The target is a MerR family transcriptional regulator from Actinomycetes.

Target sequence: MLLPEVNVDEPVTISVAADLLGVTVDTIRYYEKEGIAPAPGRGSDGWRRYDTAALSWLAGTVMLRGTGMNVQEMREYAAAYRAGADDSRRLVLLEQHHASVLARQAEVQRHLAALERKIEAYRETIAAAGARSAA

Starting minibinder sequence: SEQDRRDNAELNLLSWLSRRSIELLRAPRERRARGEETERDRLILGQLERLLPAVLARMAQIRAEMVARHNQ

Backbone model:
């Protein structure tokens, strides 16, 4: 049986990583600068390289950001992971974020209701203006 | 178990990465077959055709670990 370690460490460049993750190169650099993502390995050419583990971490980061986790929360989550914190600490951070997402969802629902009332008010104004003209 | 839930979460991310890799490989592979490979295509082909097996191997490893735990 062939041993898989012969082909280990076939990482991708930052531009291919960005394409995979659906983000910009600048977004990935930003996450690294802010300590949200670990510094990637570098190839012999000095360019950043992203292996499966780095891409999995970035994919999770992109998903958390997409649900509205702010930079400070992401930094704390990444720091807890790097420190080898037990799953309980990371769970607390995710539970706090989940509650924050639910709160924002409720806020969006309230704003949607207000928007719908505004739309209806404009429809009534337009209808009234049209009725006066037709009369 | 909690470890099973963490493993499933990682499998979901890896599955997503594998699907993205396959999608990004489609057009470059078609252009290569027609002899119309661009410089960008060589980059994508050279990197993702090696990454995809590594992602799939990691997924298989995680699934095997989950099975081993279940049989204890």
């Amino acid at each position: 049986m062939l041993l898989p370690e012969v082909n280990v460490d076939e990482p991708v460049t930052i531009s291919v990583a960005a394409d995979l993750l659906g983000v910009t190169v600048d977004t990935i650099r930003y996450y690294e600068k802010e300590g949200i993502a670990p510094a990637p390995g570098r190839g012999s050419d000095g360019w950043r390289r992203y292996d499966t583990a780095a891409l999995s971490w970035l994919a999770g980061t992109v998903m958390l950001r997409g649900t509205g986790m702010n930079v400070q929360e992401m930094r704390e989550y990444a720091a807890a992971y790097r420190a080898g914190a037990d799953d309980s600490r990371r769970l607390v951070l995710l539970e706090q974020h989940h509650a924050s997402v639910l709160a924002r969802q409720a806020e969006v629902q309230r704003h949607l209701a207000a928007l719908e009332r505004k739309i209806e008010a404009y429809r009534e104004t337009i209808a009234a203006a049209g009725a006066r003209s037709a009369a | 178990s909690e470890q099973d839930r963490r493993d499933n979460a990682e499998l979901n991310l890896l599955s997503w990465l594998s699907r993205r890799s396959i999608e990004l490989l489609r057009a470059p592979r078609e252009r290569r077959a027609r002899g119309e490979e661009t410089e960008r295509d060589r980059l994508i082909l050279g990197q993702l055709e090696r990454l995809l097996p590594a992602v799939l191997a990691r997924m298989a490893q995680i699934r095997a670990e989950m099975v081993a735990r279940h049989n204890q």

Every structure here is a prediction, and every effect on binding is computed from those structures rather than measured.

The first mutant, R20→E, is a large predicted loss for binding. In the starting design, R20 on the binder's first helix hydrogen-bonds to the backbone of the target's D19 and L20. With glutamate there, the binder can no longer be placed reliably on the target. Glutamate cannot donate those hydrogen bonds and would bring a negative charge toward D19, which probably explains the result. The starting design stays.

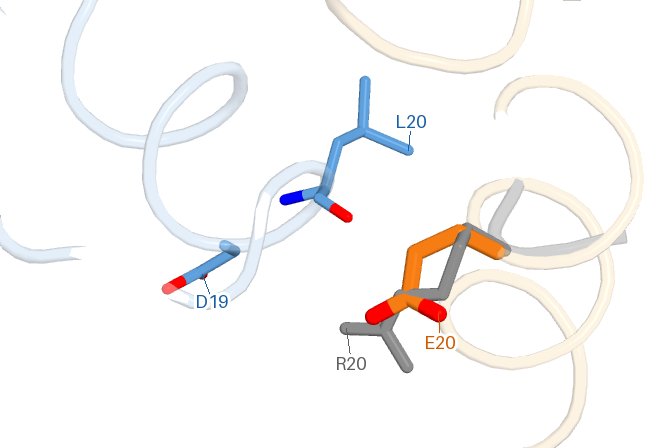
R20→E laid onto the earlier design's pose, with the old side chain in gray, the new one in orange and the target's D19 and L20 in blue. Here and below, any dashes link polar atoms that lie close in one sampled model; the text follows the consensus of the predictions, so the two can differ.

The L43→S + A60→G mutant is predicted to engage the target far more strongly than the starting design. Both positions lie on the binder's second helix. L43 rests against the target's V16, which the smaller serine only grazes, while position 60 has no lasting contact before or after. The binder shifts, and its E2 moves away from the like charge of the target's D87, though it also loses the salt bridge from R6 to D87 and the contact between L13 and the target's A59. These contacts don't clearly explain the gain, and neither mutation can take the credit alone. Both carry forward in the best design so far.

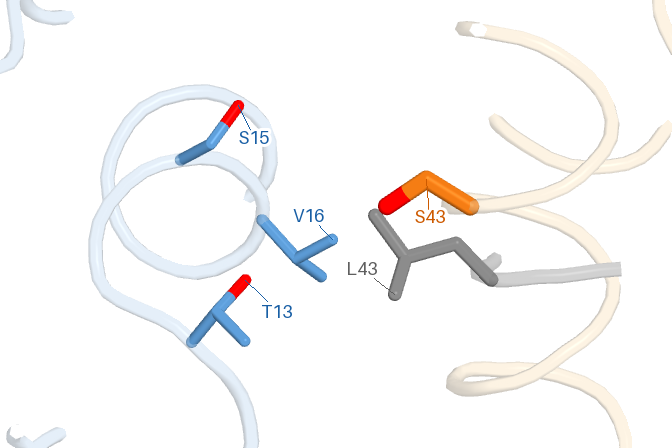
L43→S beside the target's T13, S15 and V16.

L17→W makes the binder much less sticky toward the target in the model. L17, on the first helix, sits against the target's T52 and L55, whereas the tryptophan mutant finds no convincing way to dock. Both side chains are hydrophobic, so the likely trouble is fitting a broad, rigid ring system into the space. Leucine stays.

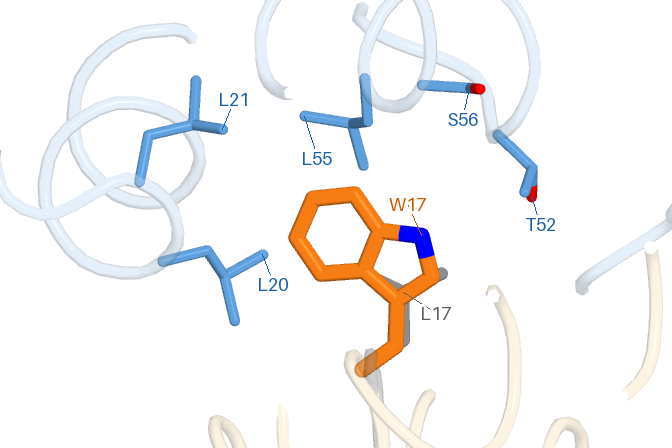
L17→W among the target's L20, L21, T52, L55 and S56.

Against the best design so far, E10→M + Q47→Y is predicted to bind far worse. The binder's E10, on the first helix, touches the target's V6. Q47, on the second, lies across the target's V12, T13 and V16 and hydrogen-bonds to both the backbone and side chain of T13. The mutant has no trustworthy bound arrangement. Tyrosine would struggle to reproduce glutamine's hydrogen bonds, but the methionine may contribute too, and both are dropped.

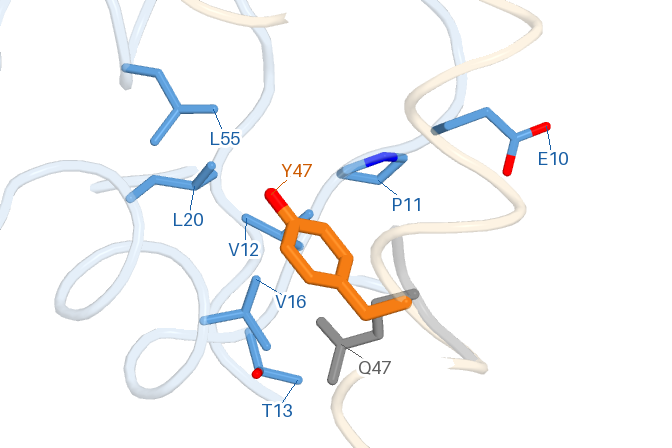
Q47→Y laid onto the earlier design's pose, near target residues including V12, T13 and V16.

With L17→P applied, predicted binding is about maintained. Proline gives up leucine's contacts with the target's T52 and L55, and the binder's R50 stops packing against the target's E10. Meanwhile, the binder's E10 gains a hydrogen bond to the backbone of the target's N7, and its L13 picks up the target's P4 and a backbone hydrogen bond to S56. These additions may offset the losses, even though proline usually strains a helix. The mutation is not kept.

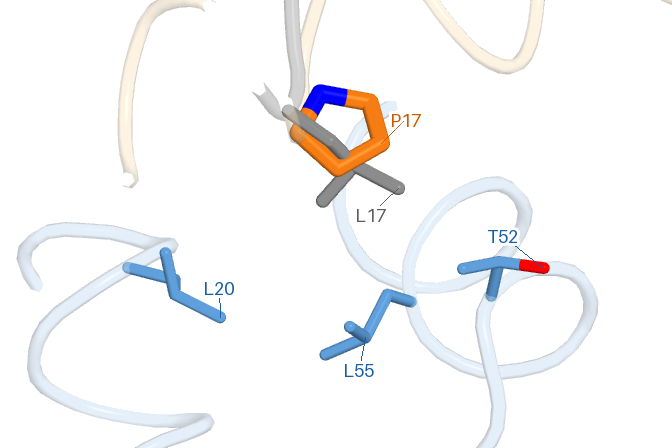
L17→P with the target's L20, T52 and L55.

R40→E is a heavy loss for modelled binding. R40, on the binder's second helix, forms a salt bridge with the target's D19. Glutamate holds no lasting contact, and the binder changes position. Reversing the charge plausibly turns attraction into repulsion, and arginine remains.

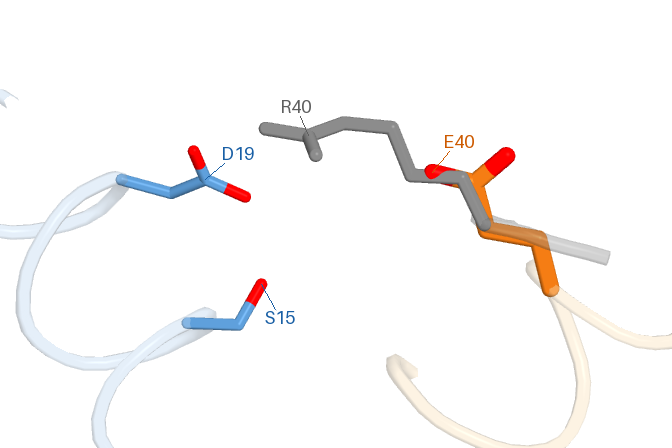
R40→E near the target's S15 and D19.

The L24→P mutant's engagement with the target is expected to fade sharply. L24, on the first helix, lies against the target's D19 and L20, and proline keeps neither contact. The binder moves, bringing its L13 onto the target's A59 and G60 and its L51 onto the target's L55, but this does not compensate. Lost packing and a distorted helix are both plausible causes, and L24 is retained.

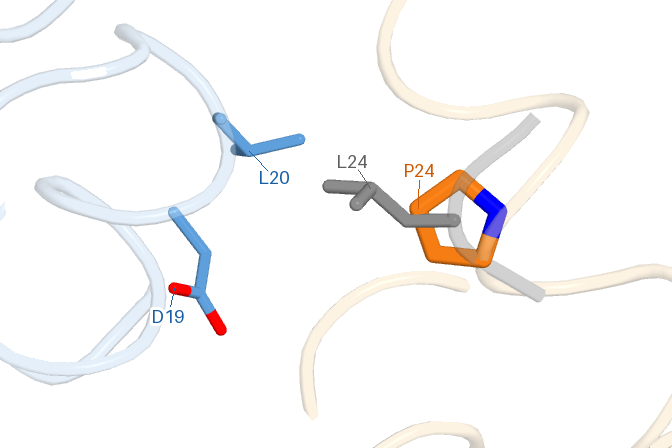
L24→P next to the target's D19 and L20.

L14→K + I44→T leaves the binder less sticky in the prediction. On the first helix, L14 only brushes the target's V8, while lysine makes a hydrogen bond to the target's S56. On the second, I44 brushes the target's D19, while threonine has no regular contact. Replacing two hydrophobic side chains with polar ones may cost more than the new bond returns, though their effects cannot be separated. Neither is kept.

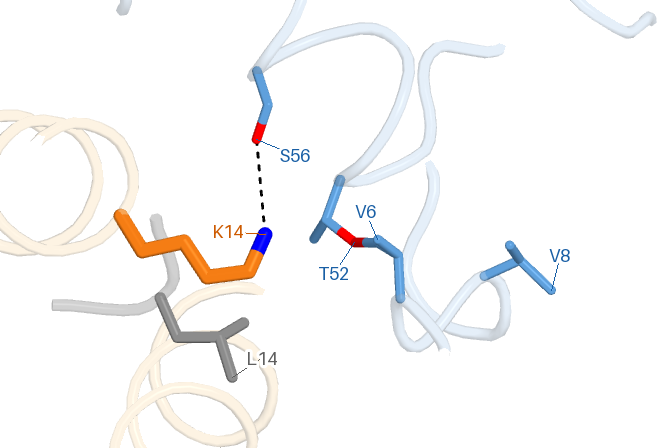
L14→K with the target's V6, V8, T52 and S56.

Compared with the best design so far, L17→Q is computed to bind worse. Glutamine only skims the target's T52 and L55, where leucine is well seated, and the binder's R50 loses its packing against the target's E10. Lost contact cannot be the whole story, since proline loses more and holds level. Perhaps a polar amide is unwelcome beside L55, and this mutant gains none of the extra contacts seen with proline. L17 stays.

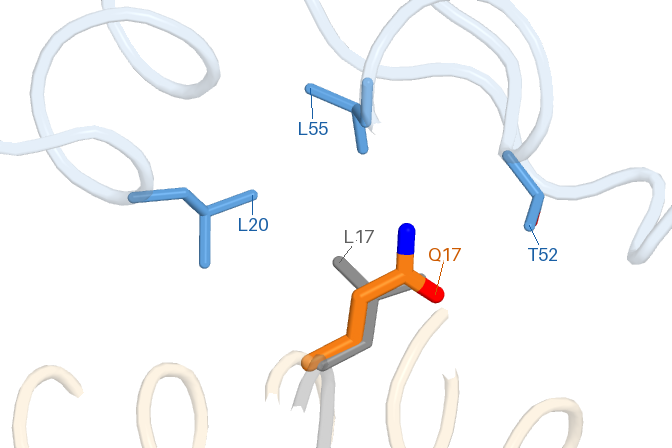
L17→Q beside the target's L20, T52 and L55.

With E10→I + R40→A, binding is expected to be greatly reduced. The binder's E10 gives up its contact with the target's V6, R40 gives up its salt bridge to the target's D19, and neither replacement finds a steady partner. The binder shifts, adding contacts from L13 and L51 to the target's A59 and L55, respectively, but returning its E2 to the neighbourhood of the target's negative D87. Leaving D19 without this polar partner is a reasonable suspect, although the pair does not isolate it. Both mutations are set aside.

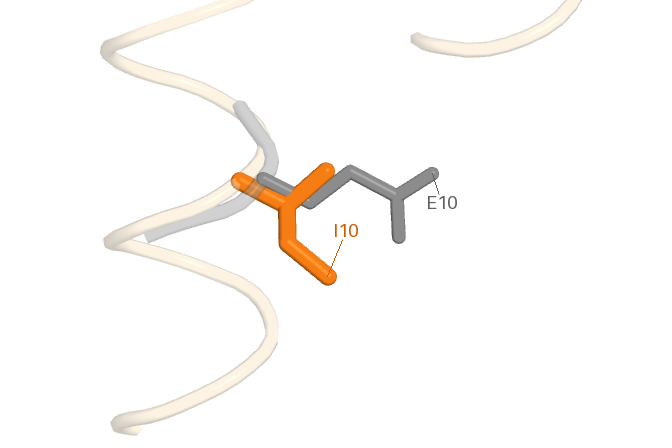
E10→I with the old binder laid onto the new pose and no target residue close enough to draw.

I44→E is a loss for predicted binding. The binder's I44 makes only glancing contact with the target's D19, but glutamate puts a second negative charge beside that aspartate. Repulsion is the likely cost, a reminder that a position can contribute little contact and still be sensitive to charge. Isoleucine stays.

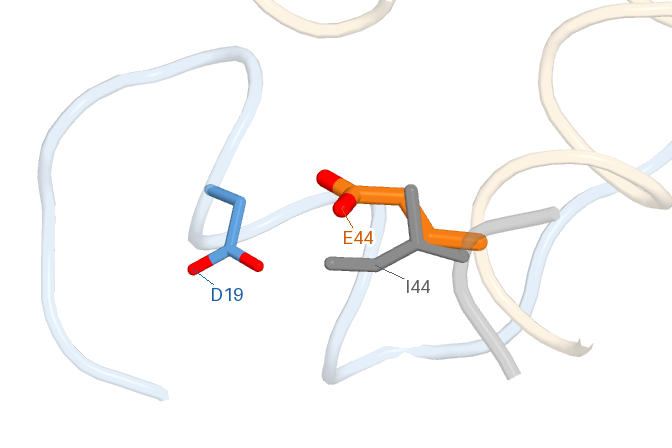
I44→E alongside the target's D19.

The L13→F mutant's engagement with the target strengthens in the model. L13, on the first helix, contacts the target's V6 and S56. Phenylalanine keeps both and also reaches T52 and L55. Its larger, flat ring appears to cover this patch more fully, outweighing the lost packing between the binder's R50 and the target's E10. F13 joins S43 and G60 in the best design so far.

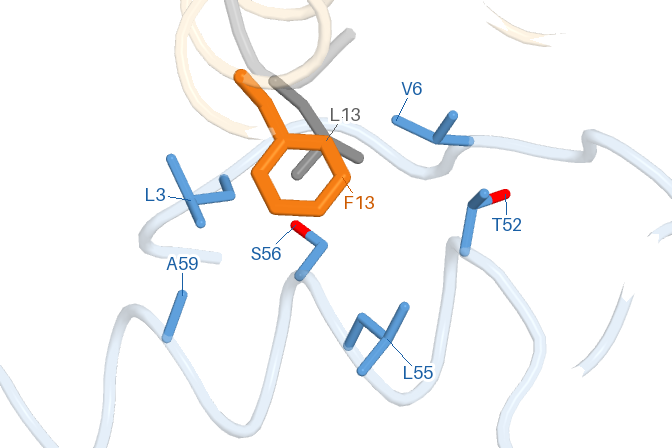
L13→F among the target's L3, V6, T52, L55, S56 and A59.

G60→E is predicted to make the binder neither noticeably more nor less sticky. Neither residue has a lasting target contact from this spot on the second helix, and the only contact lost is between the binder's E10 and the target's P4. A position away from the interface can presumably accept quite different side chains. G60 is kept.

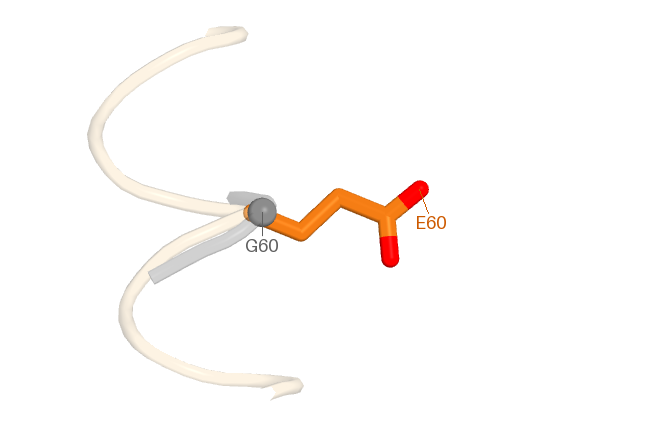
G60→E, with no target residue near enough to be shown.

Set against the best design so far, R40→Q is computed to bind about equally well. The salt bridge to the target's D19 disappears, leaving glutamine in faint contact with it. A positive charge therefore seems dispensable here, at least with F13 present, and a long, neutral, polar side chain may be an adequate neighbour for the aspartate. With no clear gain, R40 stays.

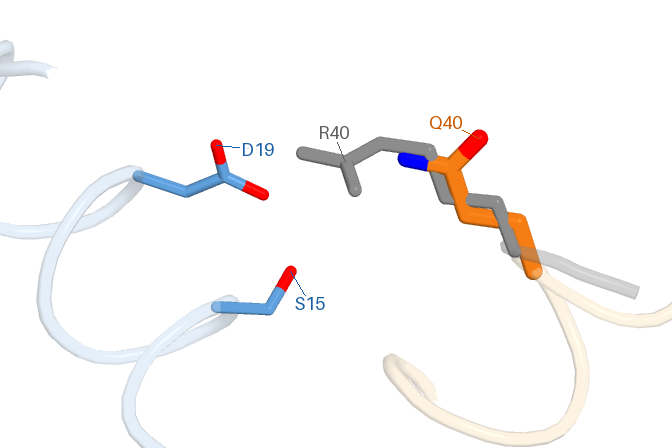
R40→Q beside the target's S15 and D19.

With F13→H + L17→Y in place, modelled binding falls steeply. Histidine touches and hydrogen-bonds to the target's S56 but loses phenylalanine's contacts with V6, T52 and L55. Tyrosine keeps the target's L55 but not L20, which leucine reaches in this design. The binder's A9 and E10 also come away from the target's P4. Two more polar side chains seem to thin the hydrophobic contact along the first helix, though neither can be blamed alone. The pair is discarded.

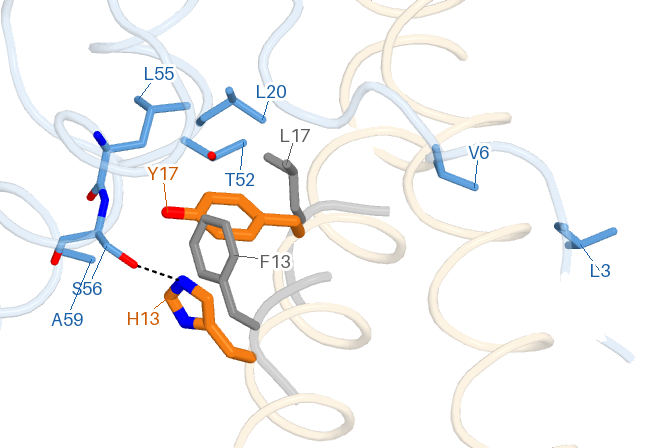
F13→H + L17→Y with target residues including V6, L20, T52, L55 and S56.

Q47→E is roughly neutral for predicted binding. Glutamate lies across the target's V12, T13 and V16 as glutamine does, and still hydrogen-bonds to the backbone and side chain of T13. Elsewhere, the binder's E10 loses the target's P4. The two side chains are nearly the same shape and both accept hydrogen bonds, which is probably what this site needs. Q47 remains.

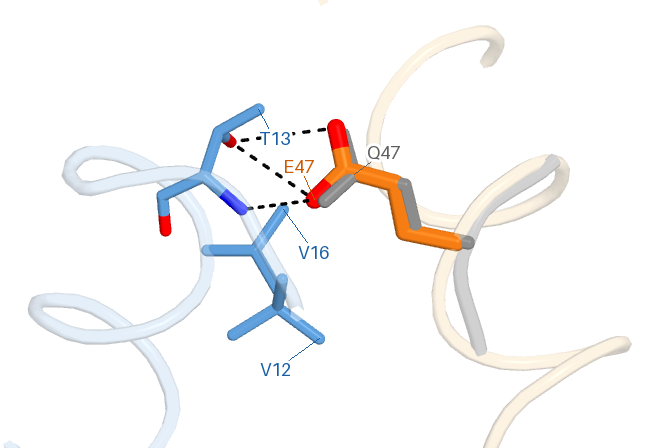
Q47→E against the target's V12, T13 and V16.

The R40→I mutant's hold on the target is predicted to weaken drastically. Arginine's salt bridge to the target's D19 is no longer possible, and no dependable bound structure emerges. Since glutamine is tolerated, the missing charge is unlikely to be the sole cause. A branched, nonpolar side chain may simply suit the surroundings of D19 poorly. Arginine is retained.

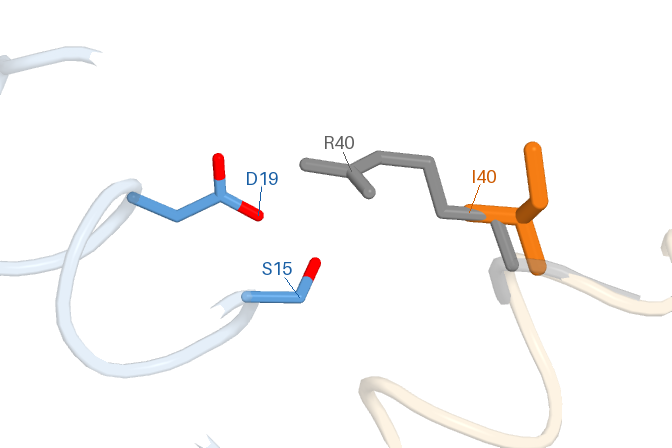
R40→I laid onto the earlier design's pose, near the target's S15 and D19.

L14→F leaves the binder about as sticky as before in the model. Leucine only grazes the target's V6 and V8, whereas phenylalanine settles against V8 and T52, and the binder's R50 regains its packing with the target's E10. In exchange, the binder's A9 loses the target's P4, and its E10 and F13 both lose the target's V6. The ring seems to redistribute contact without a net benefit, and it is not adopted.

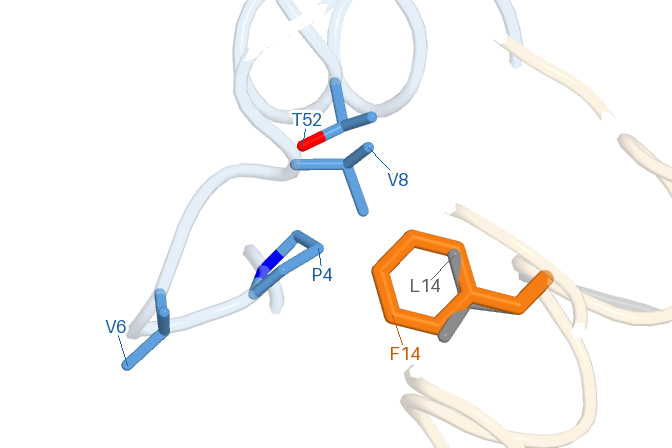
L14→F with the target's P4, V6, V8 and T52.

The best design overall carries L13→F + L43→S + A60→G. It has a confidently modelled interface and is predicted to bind far better than the starting design.

Final sequence: SEQDRRDNAELNFLSWLSRRSIELLRAPRERRARGEETERDRSILGQLERLLPAVLARMGQIRAEMVARHNQ

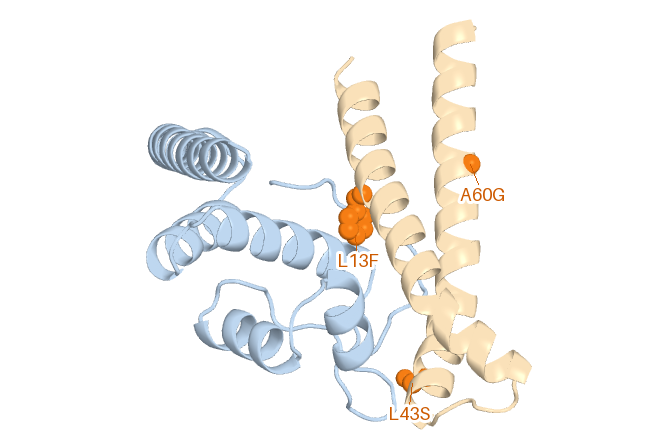
The whole final complex, with the target in pale blue, the binder in pale orange and the side chains that differ from the start as orange spheres.

For this target, the predictions favor a hydrophobic face on the binder's first helix. Phenylalanine at 13 covers the target's V6, T52, L55 and S56, while the binder's W16, L17 and L24 gather around the target's L20. Nothing tried at 17 beats leucine: proline holds level, but glutamine and especially tryptophan do worse. Binder position 20 is well served by arginine, which donates hydrogen bonds to the target's backbone at D19 and L20.

On the second helix, the predictions favor a long polar side chain at 40, either arginine or glutamine, facing the target's D19. At 47, glutamine or glutamate supplies the hydrogen bonds to the target's T13. The binder's L48, R50, L51 and R58 add further contacts, though none is varied here. S43 and G60 are favored as a pair, with glutamate also tolerated at 60.

The clearest thing to avoid, according to the predictions, is negative charge near the target's D19, at binder positions 20, 40 or 44. They also disfavor isoleucine at 40, proline at 24, and the combination of histidine at 13 with tyrosine at 17.